# Side-chain choices in a nanobody against 4-chlorobenzoate–CoA ligase

The starting design is a 126-residue nanobody aimed at 4-chlorobenzoate–CoA ligase from Micrococcales, whose sequence here may cover only one domain.

Target: MNVSPDAVEHVLADVDGVAEACVVGLPDDEWGQSVTAVLVLRPGATAPTLATVRAAVAGRLGAPSAPRGVVVVGSLPLRGPGKPDRSAVAVLARDLLAH

Starting design: EVQLQASGGGLVQAGGSLRLSCAASGRTSGLYFVAWFRQAPGKEREFVTAIGLKSGSTSYTDSVKGRFTISRDNAKNTVYLEMNSLKPEDTAVYYCATVKVYIDLSIISANNMAYWGQGTQVTVSS

Predicted starting complex, target first:
């Protein structure tokens, strides 16, 4: 089954407090790969819970599309004006989750 | 549910030291970091410092760099804040807080947090 990162990102942009979203696949010990939502929040916004993110995506696109992880960052790496670099976002998220 | 307990506050003279503790209990799975905030009378809660629970990466607000050190003891589910060279302007109620979503330590704010410990008073006399 194919998860459309663009479709998920569109849904996530409608979640309260989310300014930008980029969806990436990250290594997961249990599942091999997991879909992770990397979010930039609007100023002063509360971070959405994983449950909120999953519910929003599942309601619009079905449960198989729902991210299994959420990471909040200050900005998304770009590969051009207004164009997130999905590969760089994945590296950023992986490094942050190593905490 | 996650419960946080901050302790170790007290009255000290300027130049003195205190060590605060934040013990996490309950459903602690899914915690990525612990942050300390403080609130002086008549002011908003402000970020002080945070530590990533796996990496040990840290972030500090400018006014405490070089004087405060955050650390963790994963075996005890406890985070410590060692405060040295205390100044009267460090007087505040100190809170530890977290949320079950990773947030880049450089952008943590009070509005992002979901779980708050009870505060512990730190008073620095001149």
């Amino acid at each position: 089954m194919n998860v459309s990162p663009d479709a998920v990102e569109h849904v996530l942009a409608d979640v309260d407090g989310v300014a930008e979203a980029c969806v990436v696949g990250l290594p997961d010990d249990e599942w091999g790969q997991s879909v992770t939502a990397v979010l930039v929040l609007r100023p002063g916004a509360t971070a959405p819970t994983l449950a909120t993110v999953r519910a929003a995506v599942a309601g619009r696109l079905g449960a198989p599309s729902a991210p299994r992880g959420v990471v909040v960052v200050g900005s998304l790496p770009l590969r051009g004006p207004g164009k997130p670099d999905r590969s760089a976002v994945a590296v950023l998220a992986r490094d942050l989750l190593a905490h | 549910e996650v419960q946080l307990q901050a302790s170790g506050g007290g009255l000290v003279q300027a130049g003195g030291s205190l060590r605060l503790s934040c013990a996490a209990s309950g459903r602690t799975s899914g915690l990525y970091f612990v942050a300390w905030f403080r609130q002086a009378p008549g002011k908003e809660r402000e970020f002080v410092t945070a530590i990533g629970l796996k990496s040990g990466s840290t972030s500090y607000t400018d006014s405490v760099k070089g004087r405060f050190t955050i650390s963790r003891d994963n075996a005890k589910n406890t985070v410590y804040l060692e405060m040295n060279s205390l100044k009267p302007e460090d007087t505040a109620v100190y809170y530890c807080a977290t949320v079950k979503v990773y947030i880049d330590l450089s952008i943590i704010s009070a509005n992002n947090m979901a779980y708050w410990g009870q505060g512990t008073q730190v008073t620095v006399s001149s």

Numbering runs sequentially along each chain, without an antibody scheme. The binder's CDR3 lies along the target's V70–V72 strand, with Y102 and D104 hydrogen bonding to V72, backbone to backbone. Binder V101 rests on target V70, Y102 on helical L96 and L97, I103 on V72, and I107 on V73 and G74. Binder N111 and N112 reach the target's G44–T46 loop, while S55 in CDR2 meets the target's last residue, H99.

All structures and effects of sequence changes are computed, not measured. Each candidate makes a substitution in the incumbent, the best design so far, and is compared with it.

## 1. What does G52K do in CDR2?

Prediction: Computed binding goes up. Glycine has no steady contact, whereas lysine lies against target H99 and hydrogen bonds to the backbone of L96 and H99. Binder S57 also gains a bond to H99, though N112 loses its bond to target A45. A long, positive side chain probably suits the exposed oxygens at the end of this helix. G52K joins the incumbent.

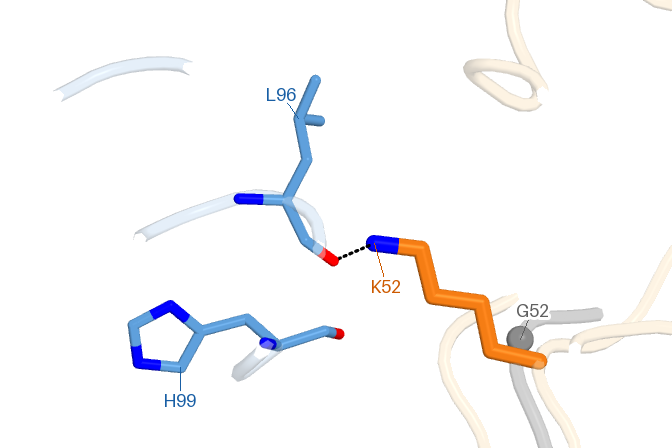
G52K beside target L96 and H99, with the old side chain gray, the new one orange and target residues blue. Here and below, any dashes link polar atoms that lie close in one sampled model; the description keeps to bonds found in a majority of the models.

## 2. How does D104S fare in CDR3?

Prediction: Computed binding goes down. Serine keeps the backbone pairing with target V72 but loses aspartate's contact with L96, suggesting that the side chain contributes too. D104 stays.

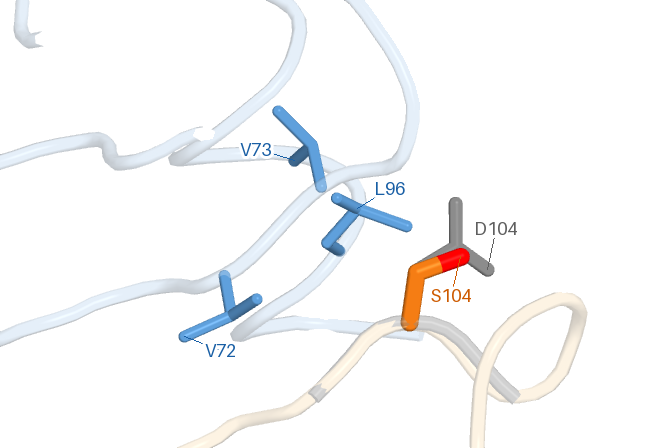
D104S with target V72, V73 and L96.

## 3. What follows from I103Q, next door?

Prediction: Computed binding goes down sharply. Isoleucine sits against target V72, and with glutamine the complex cannot be modelled with confidence. A polar amide plausibly suits this hydrophobic spot poorly, but there are no reliable contacts to confirm it. I103 is kept.

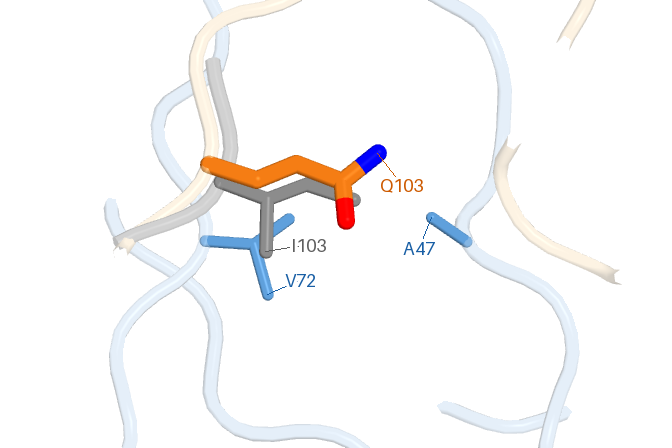
I103Q near target A47 and V72.

## 4. How does K52V compare in CDR2?

Prediction: With valine, computed binding goes down. It only grazes target H99 and cannot replace lysine's hydrogen bonds to L96 and H99. Binder S57 also loses its bond to H99, although N112 regains target A45. Valine seems to lack the needed reach and polar tip, and K52 remains.

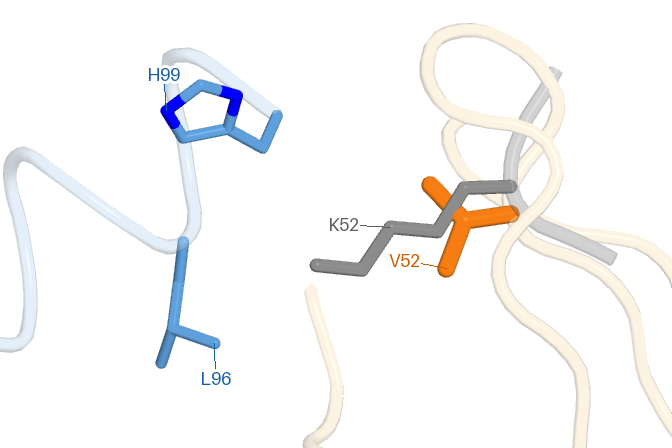
K52V with target L96 and H99.

## 5. What does I107Q change in CDR3?

Prediction: The substitution sends computed binding down. Glutamine still lies on target V73 and G74 but gives up isoleucine's contact with V72. That hydrophobic contact may be part of what makes isoleucine useful. The incumbent keeps I107.

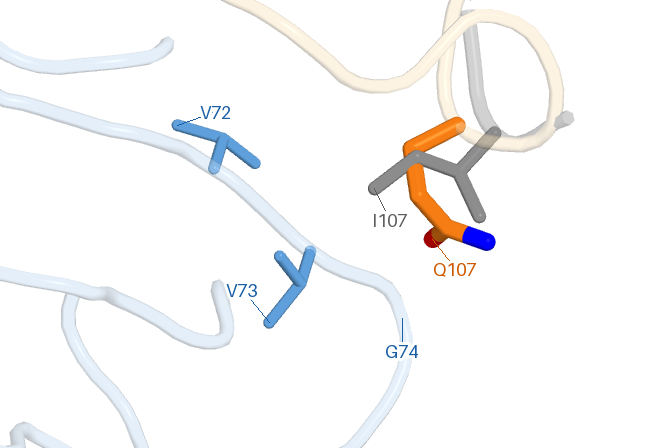
I107Q beside target V72, V73 and G74.

## 6. What happens with Y102G in CDR3?

Prediction: Computed binding goes down. Glycine pairs with the backbone of target V70 as well as V72, but tyrosine's packing against V71, L96 and L97 disappears. Binder K52 and S55 also lose their hydrogen bonds to the target's tail. Even with binder Y32 now touching target L97, extra backbone pairing apparently cannot replace the side chain. Y102 stays.

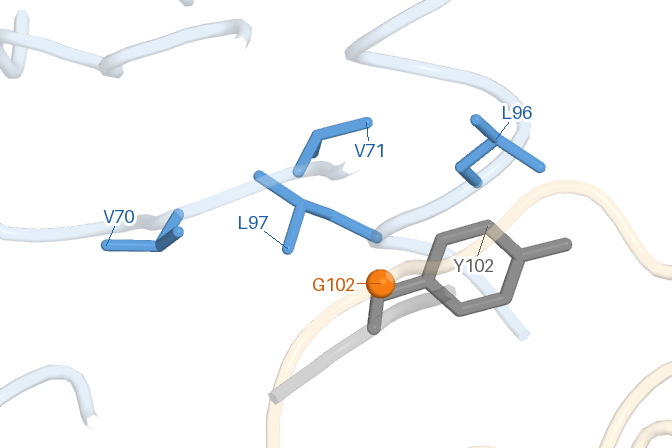
Y102G among target V70, V71, L96 and L97.

## 7. How does I103V fare on the target's strand?

Prediction: Here computed binding goes down. Valine touches target V72 as isoleucine does, and binder Y102 gains a backbone bond to target V70, so the contacts do not explain the drop. The smaller side chain may cover less hydrophobic surface. I103 is retained.

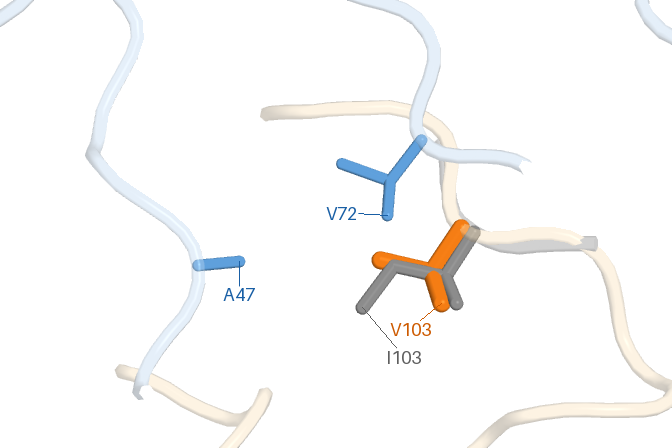
I103V near target A47 and V72.

## 8. What does I107F bring to CDR3?

Prediction: Computed binding goes down steeply. Isoleucine fits against target V72, V73 and G74, while the phenylalanine candidate has no trustworthy placement. Hydrophobicity alone seems insufficient, perhaps because the rigid ring has the wrong shape. I107 remains.

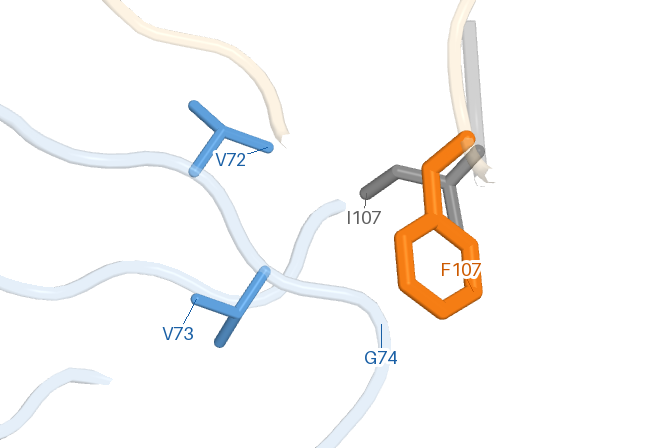
I107F with target V72, V73 and G74.

## 9. What is the effect of V101S in CDR3?

Prediction: Computed binding goes down with serine. It trades valine's packing on target T49 and V70 for a hydrogen bond to the P48 backbone, and binder I103 picks up target A47. The nonpolar contact appears to be worth more than these gains. V101 stays.

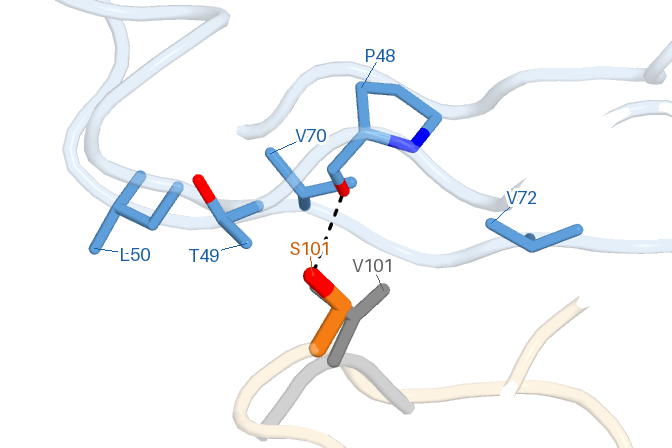
V101S among target P48, T49, L50, V70 and V72.

## 10. How does Y102F fare between strand and helix?

Prediction: Computed binding goes up. Phenylalanine preserves the packing on target V71, L96 and L97 and the backbone pairing with V72. Elsewhere, binder N112 gains a bond to target A45 as N111 loses its bond to G44. The contacts offer no clear cause, though these nonpolar surroundings may prefer a ring without a hydroxyl. F102 is carried forward.

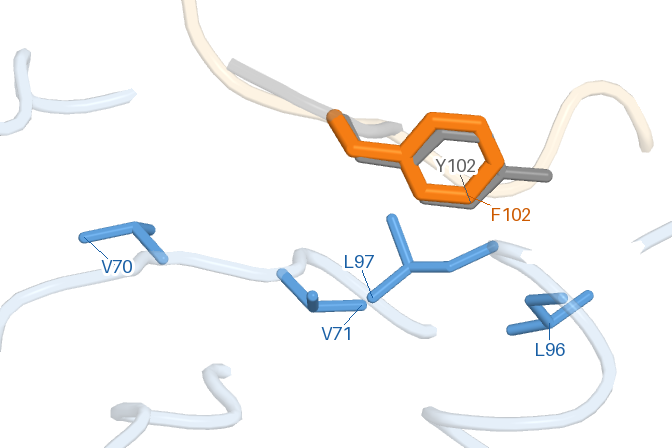
Y102F among target V70, V71, L96 and L97.

## 11. What does K100D do in CDR3?

Prediction: Reversing the charge sends computed binding up. Lysine has no lasting contact, but aspartate nestles against target T49 and L50 and hydrogen bonds to the L50 backbone. L50 begins a helix, where free backbone NH groups often welcome a carboxylate, a likely reason for the gain.

Binder Y32 also gains target L97, V101 gains L50, and F102 pairs with V70, while N112 loses its bond to A45. D100 enters the incumbent.

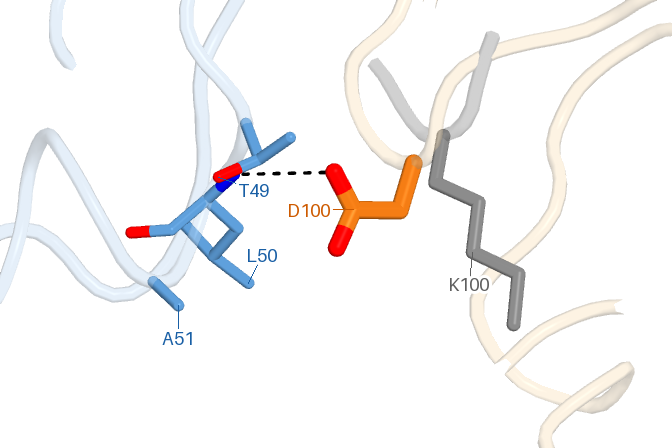
K100D beside target T49, L50 and A51.

## 12. What about D100V at the same position?

Prediction: Computed binding goes down by a wide margin. Valine merely brushes target T49, losing the packing and hydrogen bond at L50. Bonds gained from binder K52 to target H99 and from N112 to A45 do not compensate. This supports the idea that the helix start wants a hydrogen-bond acceptor. D100 is kept.

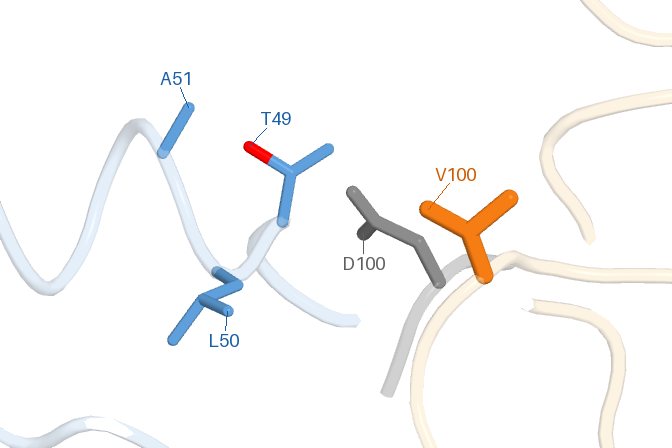
D100V beside target T49, L50 and A51.

## 13. How does I107K compare in CDR3?

Prediction: With lysine, computed binding goes down heavily. Isoleucine's contacts with target V72, V73 and G74 give way to no steady contact. Binder D104 loses target L96 and N111 loses G44 and T46, although K52 gains a bond to H99. Alongside the glutamine and phenylalanine results, this suggests a need for a compact aliphatic side chain. I107 stays.

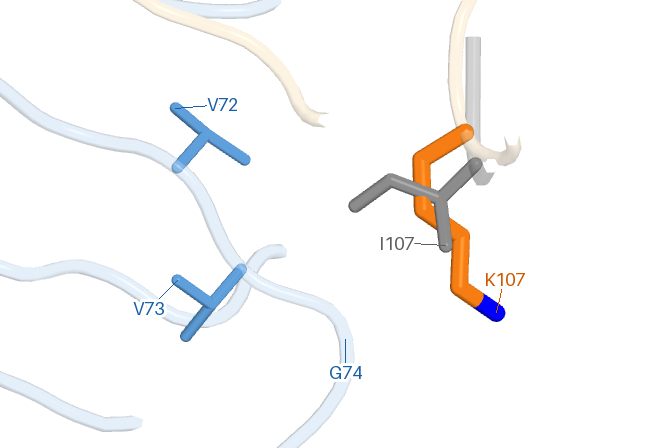
I107K near target V72, V73 and G74.

## 14. What does S55N change in CDR2?

Prediction: Computed binding goes down. In this incumbent serine simply rests against target H99, while asparagine hydrogen bonds to the backbone of A98 and H99. Binder K52 and N112 also gain bonds, to target H99 and A45 respectively. The contacts leave the decline unexplained, a reminder that added hydrogen bonds need not improve a design. S55 remains.

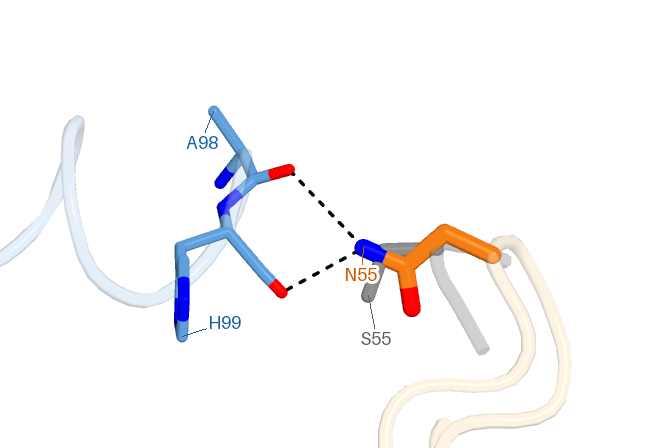
S55N with target A98 and H99.

## 15. What follows from F102L between strand and helix?

Prediction: Computed binding goes up with leucine. It keeps the backbone pairing with target V70 and V72 and the packing on V71, L96 and L97. Binder N112 regains target A45, while N111 loses its backbone pairing with T46. The contacts do not reveal why it helps, but leucine may fit its aliphatic neighbors better than a flat ring does. The incumbent takes L102.

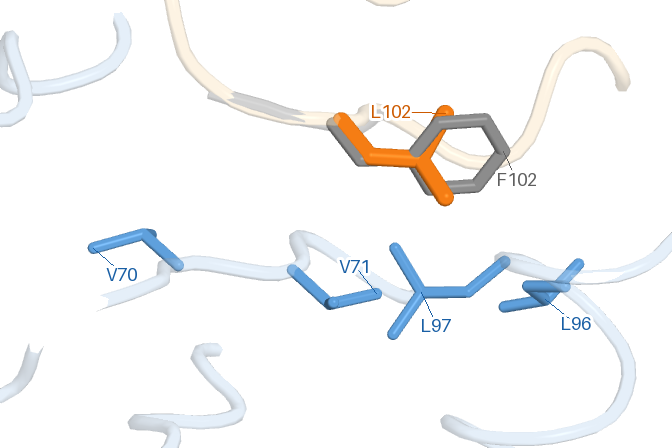
F102L among target V70, V71, L96 and L97.

## 16. What does A114Q do late in CDR3?

Prediction: Computed binding stays about level. Glutamine settles against target T49, which alanine hardly reaches. Binder V99 also gains target A47, and N111 pairs with T46. These additions bring no evident benefit, perhaps because they lie at the interface's edge. A114 is kept.

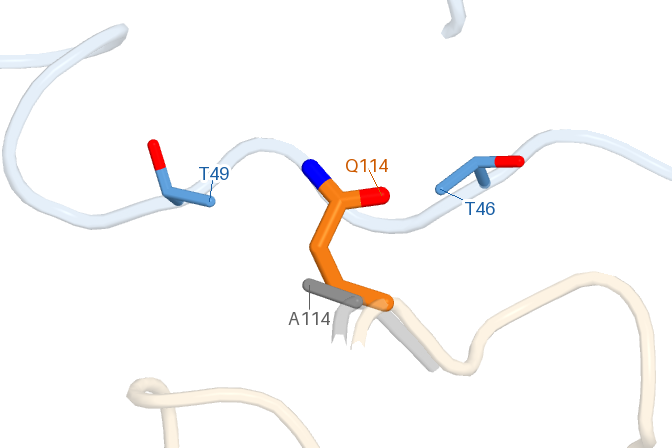
A114Q near target T46 and T49.

## 17. How does N112L fare beside the target's loop?

Prediction: There is little change in computed binding. Asparagine's hydrogen bond to target A45 and backbone pairing with A47 give way to leucine packing on A47. Binder N111 now bonds to A45, which may offset the loss. N112 stays.

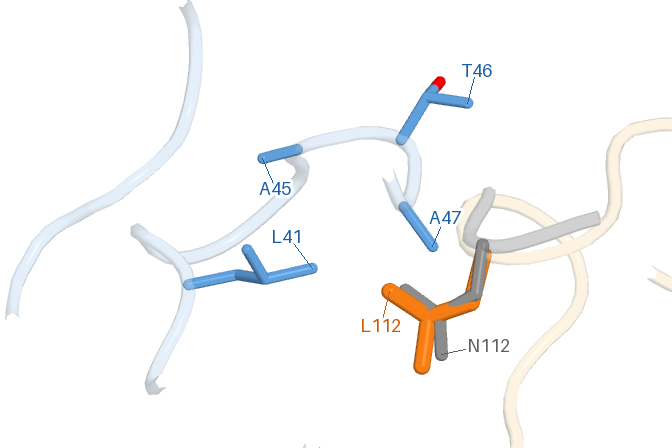
N112L among target L41, A45, T46 and A47.

## 18. What happens with K52L in CDR2?

Prediction: Computed binding goes down sharply. Leucine lies against target H99 as lysine does, but cannot make the hydrogen bond to the L96 backbone. Since glycine and valine also trail lysine, its charged tip probably matters more than bulk alone. K52 is retained.

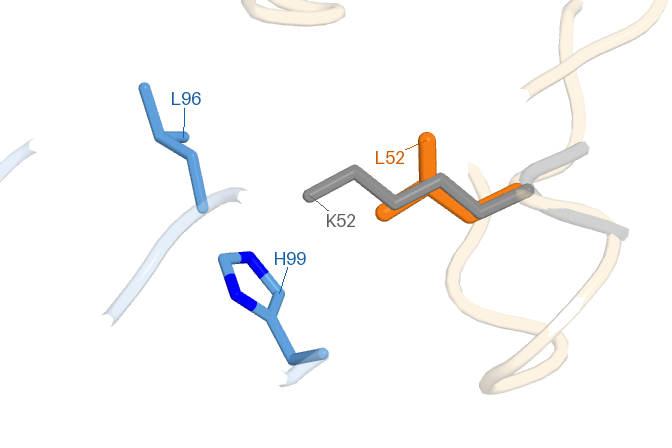
K52L with target L96 and H99.

## Which design comes out best?

Candidate 15, carrying G52K/K100D/Y102L relative to the start, is the overall best. Its computed binding is far above the starting design's, and its interface is modelled with confidence.

Final design: EVQLQASGGGLVQAGGSLRLSCAASGRTSGLYFVAWFRQAPGKEREFVTAIKLKSGSTSYTDSVKGRFTISRDNAKNTVYLEMNSLKPEDTAVYYCATVDVLIDLSIISANNMAYWGQGTQVTVSS

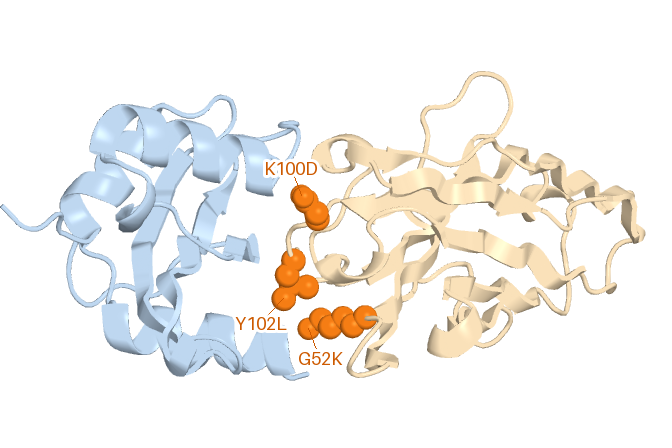
The whole final complex, with the target pale blue, the binder pale orange and side chains that differ from the start as orange spheres.

## What does this target want from a binder?

The predictions favor a CDR3 that pairs its backbone with target V70 and V72 and covers the nearby surface with aliphatic side chains. Binder V101 meets target T49, L50 and V70, L102 meets V71, L96 and L97, I103 meets V72, and I107 spans V72 through G74. At binder position 102, leucine leads phenylalanine, then tyrosine, then glycine.

Around that core, they favor charged binder side chains that reach exposed target backbone: D100 at the helix beginning with L50, and K52 at the helix end near L96. Binder D104 and S55 fare better than the alternatives tried, while positions 112 and 114 appear more tolerant.

The predictions disfavor polar replacements at binder positions 101, 103 and 107, shortening I103, a phenylalanine ring at 107, and aliphatic replacements for K52 or D100.